The starting design was a 71-residue helical minibinder directed at the ribonuclease P/MRP protein subunit POP5 of Encephalitozoon. All structures and binding outcomes described here were predicted by computer, and none was measured in an experiment.

Target sequence: MVRIKARYIVVKLRFEGNGSMPGREMLGSVIRSRVCTDYGIHVLSMVGSLVVVEYLPHNQVAVVRCDAPACKYVLFTIATIGEVSDLKCSMSVLWVSGILKRAMRRILRYVEKERVRK

Starting design: GEDEEEIEKIAKKAIKLFKKIAKKAKSPKKKKKIKRPTRNLLSNAKYMDAEDFKELVETMISAAEEFLKKS

The two are predicted to dock like this:
Amino acid sequence: MVRIKARYIVVKLRFEGNGSMPGREMLGSVIRSRVCTDYGIHVLSMVGSLVVVEYLPHNQVAVVRCDAPACKYVLFTIATIGEVSDLKCSMSVLWVSGILKRAMRRILRYVEKERVRK
Amino acid sequence: GEDEEEIEKIAKKAIKLFKKIAKKAKSPKKKKKIKRPTRNLLSNAKYMDAEDFKELVETMISAAEEFLKKS
Repeated sequence: MVRIKARYIVVKLRFEGNGSMPGREMLGSVIRSRVCTDYGIHVLSMVGSLVVVEYLPHNQVAVVRCDAPACKYVLFTIATIGEVSDLKCSMSVLWVSGILKRAMRRILRYVEKERVRK
Repeated sequence: GEDEEEIEKIAKKAIKLFKKIAKKAKSPKKKKKIKRPTRNLLSNAKYMDAEDFKELVETMISAAEEFLKKS
């Protein structure tokens, strides 16, 4: 029997206001809750392991870890979130990987590319 | 480049597919939600090659179809 594989979703976050962002645990909780709202309570068991494993609020980027079967639902929900804790936001998927190290390399490349442009 | 042209072709097809799925939704809220990913497709694409972008788009389209089936 094959173990359930993880997926690491690299997400760019943009919040309106002073640039302050929710905490790591709140971000994970909101995403999990919105997946259940979008697809019903039957998906709850599939997103129980969802967690924000990396969070760089200054760079407005995060890595969300979920089980592979949940990934498609998490991707759609992330792409359609418009607010977190009454703060308007938008989220963009930058990368999806089955390997955390690759997701982390992608974040570093993203951060460096954005620093050069700005 | 070659990837930029292919990515734009994929994005145009994806926008049409999201709109087609959204037309099947019976609620204005569901229609709007199904179309929301189209707002950022080209922005998403700037960080991946054409093959990865196609896979992401196909995955999101499949997820949108499942969202539509939920009452």

The binder lay against POP5 through its second and third helices. Binder residues P37, A63, A64 and F67 gathered around target F76, while Y47, M48 and L56 covered the target strand running from V93 to W95. Salt bridges joined binder K33 to target D38 and binder E66 to target K72. Each new design was made from, and compared with, the best one so far, called the working design.

## Design 1: S43E

S43E, in helix 2, raised predicted affinity. The serine had made no steady contact, whereas the longer, negatively charged glutamate formed a salt bridge with target R14 and rested against S92. Binder N44 also gained a hydrogen bond to the backbone of target V93, though binder K33 lost its bond to target T80. The new charge pair probably drove the gain, and S43E was carried forward.

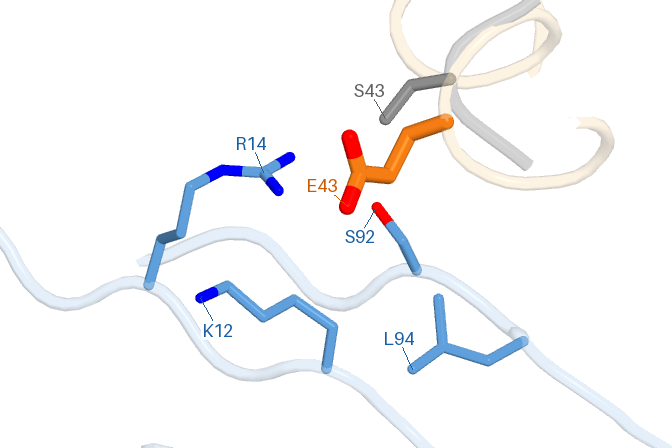
S43E beside target R14 and S92, with the old side chain in gray, the new one in orange and target residues in blue. In every panel, a dashed line is a polar contact in that particular model; the discussion ignores those that don't recur across predictions.

## Design 2: F67V

F67V, in helix 3, ranked worse and was dropped. The phenylalanine had spanned target D38, Y39 and F76, but valine reached only the two aromatic residues. A short, branched side chain probably covered this patch less well than a broad ring.

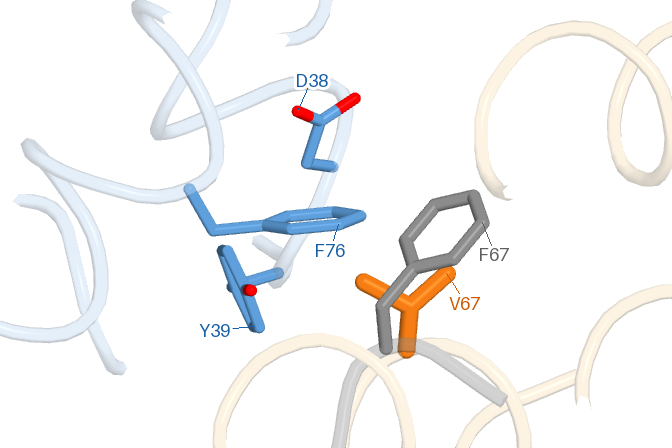
F67V with target D38, Y39 and F76.

## Design 3: D52E

D52E, in helix 3, left predicted affinity about the same. The aspartate had only grazed target W95, and glutamate, one carbon longer, lay against it and formed a hydrogen bond. The closer contact brought no evident benefit, so the working design kept D52.

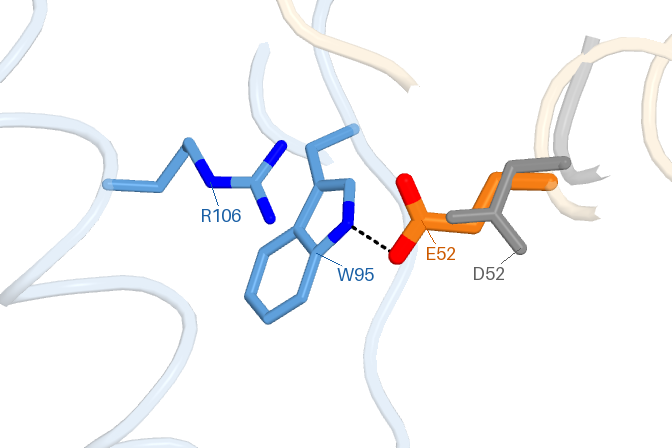
D52E with target W95 and R106.

## Design 4: L56Y, S62D and A63V

Together, the helix 3 mutations L56Y, S62D and A63V were computed to be strongly unfavorable. Y56 kept the leucine's contact with target V93 but not L75, while V63 retained the alanine's contacts. Target K72 lost both its hydrogen bond from binder position 62 and its salt bridge with binder E66. That disruption may have been costly, but no single mutation could be blamed, and none was kept.

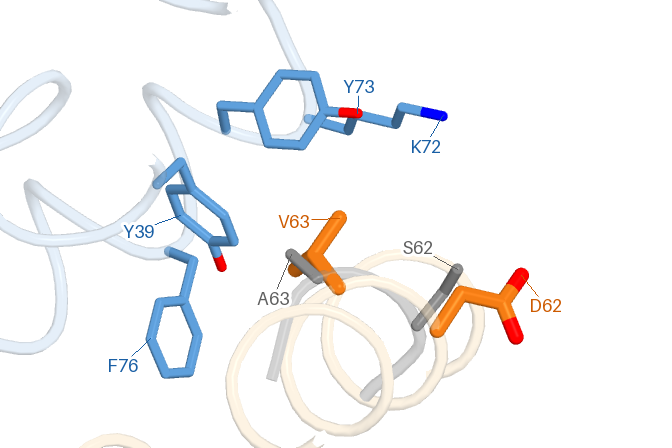
A63V and S62D with target Y39, K72, Y73 and F76.

## Design 5: Y47H

With Y47H, in helix 2, the design ranked about level. Histidine still touched target L94 and Y110, and its backbone still bonded to R106, but the tyrosine's contacts with target K113 and E114 disappeared. Those contacts therefore seemed dispensable. The working design stayed as it was.

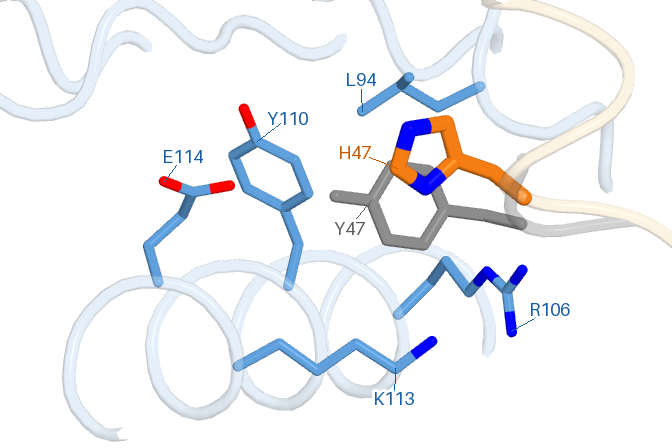
Y47H with target L94, R106, Y110, K113 and E114.

## Design 6: Y47H, L56Y and A63V

Predicted affinity fell when Y47H, L56Y and A63V were combined. H47 sat as it had alone, and Y56 again missed target L75. Although V63 preserved the alanine's contacts, its binder neighbors S62 and E66 lost their polar links to target K72. The valine's extra bulk may have displaced that lysine, but A63V was not tested alone. The set was discarded.

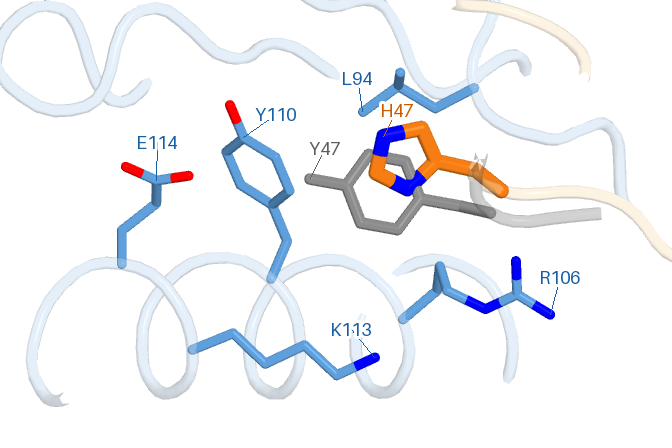
Y47H, one mutation of this set, with target L94, R106 and Y110.

## Design 7: F67Q

F67Q was expected to reduce affinity and was not kept. Glutamine touched target D38, Y39 and F76, just as phenylalanine had, and added a hydrogen bond to the D38 backbone. Taken with F67V, this suggested that the target's rings favored a large aromatic partner, which neither a small hydrophobic group nor a polar amide could replace.

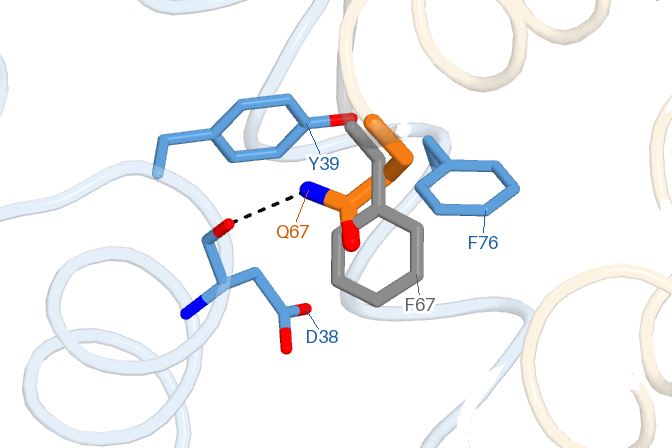
F67Q with target D38, Y39 and F76.

## Design 8: R36Y, M48V and E66V

The combination of R36Y, M48V and E66V ranked worse. In helix 2, Y36 kept contact with target T80 and added G82. In the loop, methionine had stretched across target V93, L94 and W95, but V48 reached only W95. In helix 3, V66 touched target Y39 and Y73 but could not reproduce the glutamate's salt bridge to K72 or hydrogen bond to Y73. Any of these mutations could have contributed, and all were dropped.

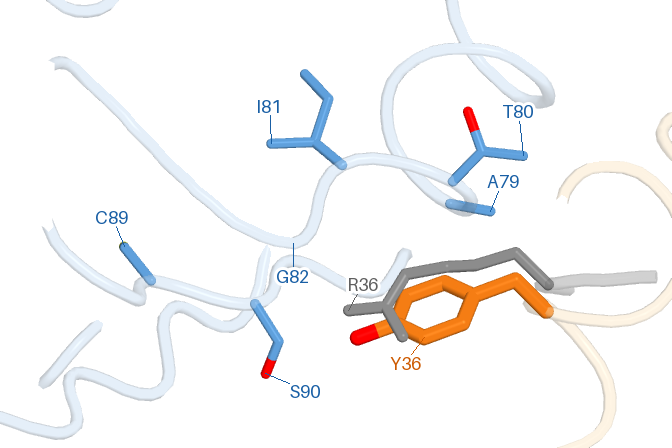
R36Y, one mutation of this set, with target T80, I81 and G82.

## Design 9: R36Y

R36Y alone was computed to be unfavorable, so the arginine stayed. Both side chains lay against target T80, leaving the result unexplained by contacts. It did show that this mutation could lower the ranking without M48V or E66V.

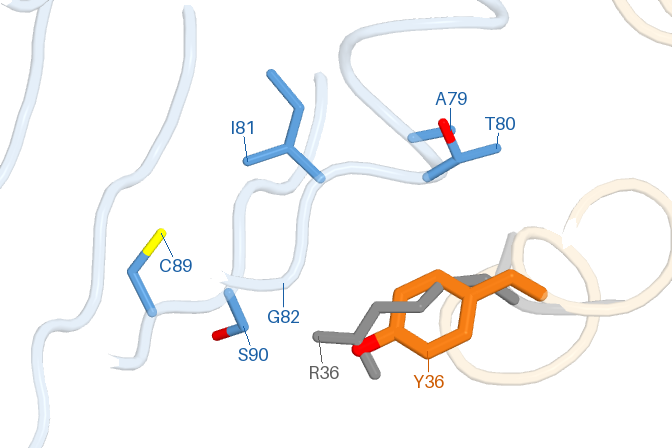
R36Y with target A79, T80, I81 and G82.

## Design 10: N44Y

N44Y, in helix 2, lowered predicted affinity and was set aside. The asparagine had hydrogen-bonded to the backbone of target V93. Tyrosine traded that bond for contact with target A79 and S92, while binder E43 and M48 lost some packing along the same strand. A compact amide probably suited the strand's backbone better than a bulky ring.

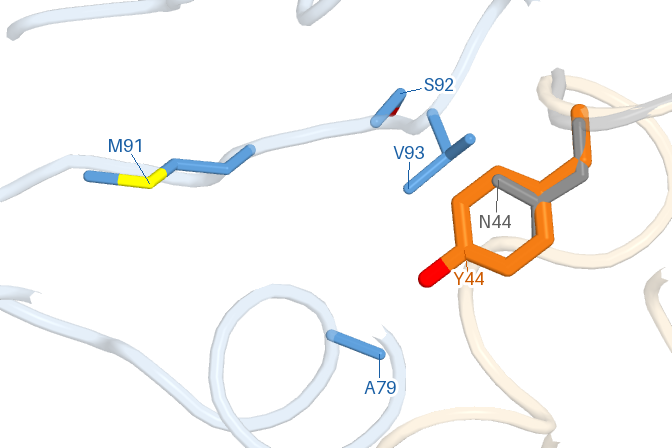
N44Y with target A79, M91, S92 and V93.

## Design 11: P37W, Y47D and F67W

The design carrying P37W, Y47D and F67W ranked far worse. In helix 2, W37 touched target F76 and A79 but lost the proline's contact with T80. D47 gained a salt bridge to target K113 while giving up the ring's packing against L94 and Y110. W67 kept the phenylalanine's partners and bonded to the backbone of target D38. Lost nonpolar contact and crowding were both plausible causes, and nothing was carried forward.

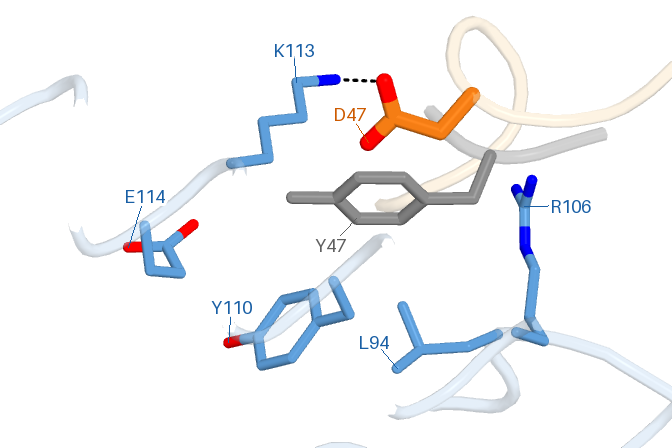
Y47D with target L94, R106, Y110 and K113.

## Design 12: R36V

R36V was expected to reduce affinity and was discarded. Valine touched target T80 as arginine had, but neighboring binder P37 lost contact with target F76 and A79. Since tyrosine had also fared poorly here, the arginine's charge or flexible length may have mattered.

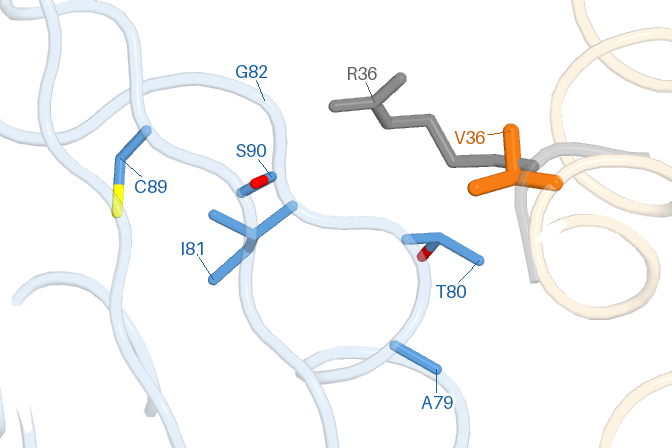
R36V with target A79, T80 and I81.

## Design 13: N40Q, M48I and A63D

With N40Q, M48I and A63D, predicted affinity fell sharply. The binder could not be placed reliably, so its new contacts were unknown. Previously, N40 in helix 2 had bonded to the backbone of target M91, M48 had covered the target strand, and A63 had sat against target K72 and F76. A charge beside F76 may have been costly, though that was only conjecture. The working design was unchanged.

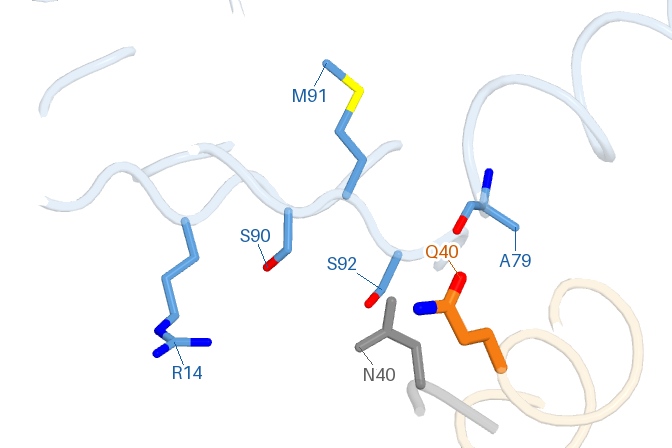
N40Q with target R14, A79, M91 and S92.

## Design 14: N40I, A63V and A64G

N40I, A63V and A64G were computed to be highly unfavorable together and were dropped. Again, the modelled complex was too uncertain to interpret. In general, isoleucine lacks asparagine's hydrogen-bonding amide, valine needs more room than alanine, and glycine destabilizes helices. Both replaced alanines had rested on target F76.

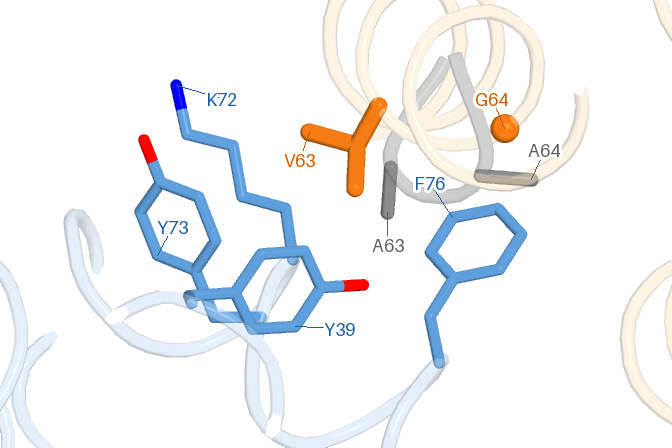
A63V and A64G with target Y39, K72, Y73 and F76.

## Design 15: Y47H, D52E and L56Y

Combining Y47H, D52E and L56Y was expected to enhance affinity. H47 gave up target K113 and E114 but added W95 to its contacts with L94 and Y110. E52 formed a salt bridge with target R106, which the shorter aspartate had not made. Y56 this time held both of the leucine's partners, target L75 and V93. Elsewhere, binder M60 met target F76, and binder K33 and N44 gained hydrogen bonds to target T80 and S92, respectively.

Y47H and D52E had each been neutral alone, and L56Y was never isolated, so the gain could be credited only to the set. This became the working design.

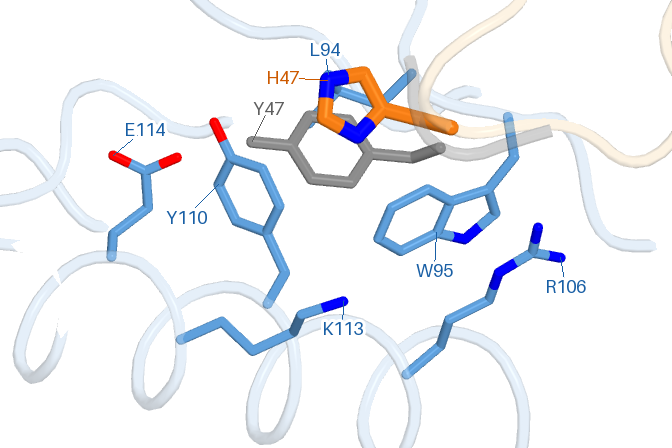
Y47H with target L94, W95, R106 and Y110.

## Design 16: E52L, M60I and K70F

E52L, M60I and K70F, all in helix 3, made little difference to predicted affinity. L52 exchanged the salt bridge with target R106 for packing against W95. I60 kept target L75 but lost F76, and F70 added target H42 to the lysine's contact with Y39. Gains and losses may have cancelled, and the mutations were not adopted.

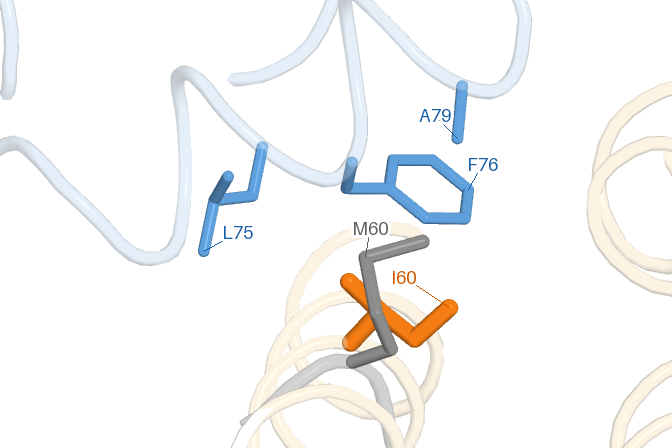
M60I with target L75, F76 and A79.

## Design 17: E52W, A64L and K70N

E52W, A64L and K70N together ranked far worse. W52 touched target W95 and V96 instead of pairing with R106, L64 remained against target F76, and N70 only brushed target Y39. Binder K33 also lost its hold on target T80. The larger residues may have shifted the binder, though their separate effects were unknown. None was retained.

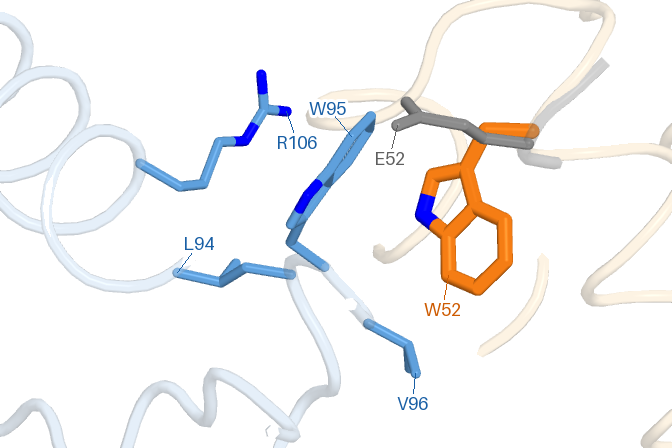
E52W with target W95, V96 and R106.

## Design 18: R36N, N40F and H47F

R36N, N40F and H47F, all in helix 2, brought a large fall in predicted affinity and were discarded. N36 lost the arginine's contact with target T80, and F40 found no steady partner where asparagine had grazed target M91. F47 kept target L94 and Y110 but lost W95 and the backbone hydrogen bond to R106. With losses spread along the helix, no single cause stood out.

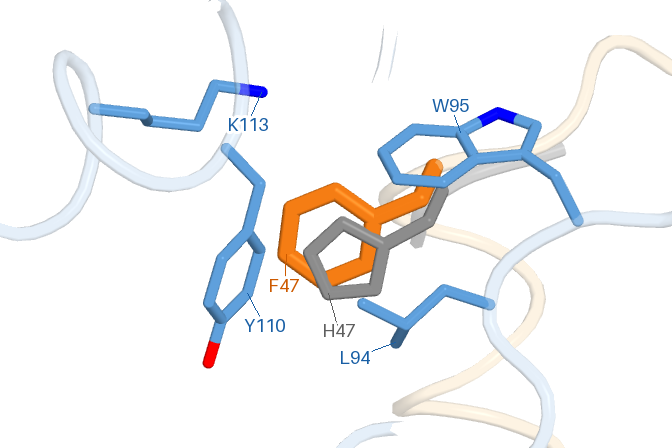
H47F with target L94, W95, Y110 and K113.

## What the predictions favored

Design 15 was the best overall. It carried S43E, Y47H, D52E and L56Y, ranked far better than the starting design and had a confidently predicted interface.

Final design: GEDEEEIEKIAKKAIKLFKKIAKKAKSPKKKKKIKRPTRNLLENAKHMDAEEFKEYVETMISAAEEFLKKS

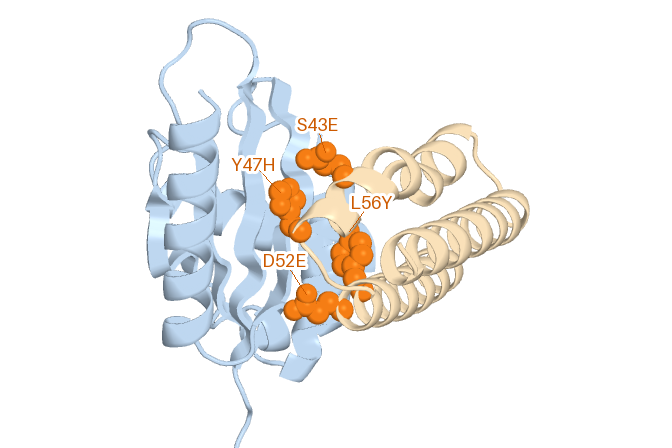
The final complex, with the target in pale blue, the binder in pale orange and the side chains that differ from the start as orange spheres.

The predictions favored a close nonpolar fit around target F76, supplied by binder P37, M60, A63, A64 and an aromatic F67. Small residues appeared safest at binder positions 63 and 64, since every design that altered either alanine ranked lower, although always alongside other mutations. Along the target strand from S92 to W95, the favored binder offered a hydrogen-bonding N44, a ring at position 47, a long M48 and a large side chain at 56, with H47, E52 and Y56 best treated as a set.

Around this core, the predictions favored complementary charges, with binder K33, E43, E52 and E66 facing target D38, R14, R106 and K72, respectively. Only E43 was supported by a gain from a single mutation. The clearest changes to avoid in the binder were replacing R36, putting a bulky ring at position 44 and removing the ring at 67, even when the substitute made new contacts.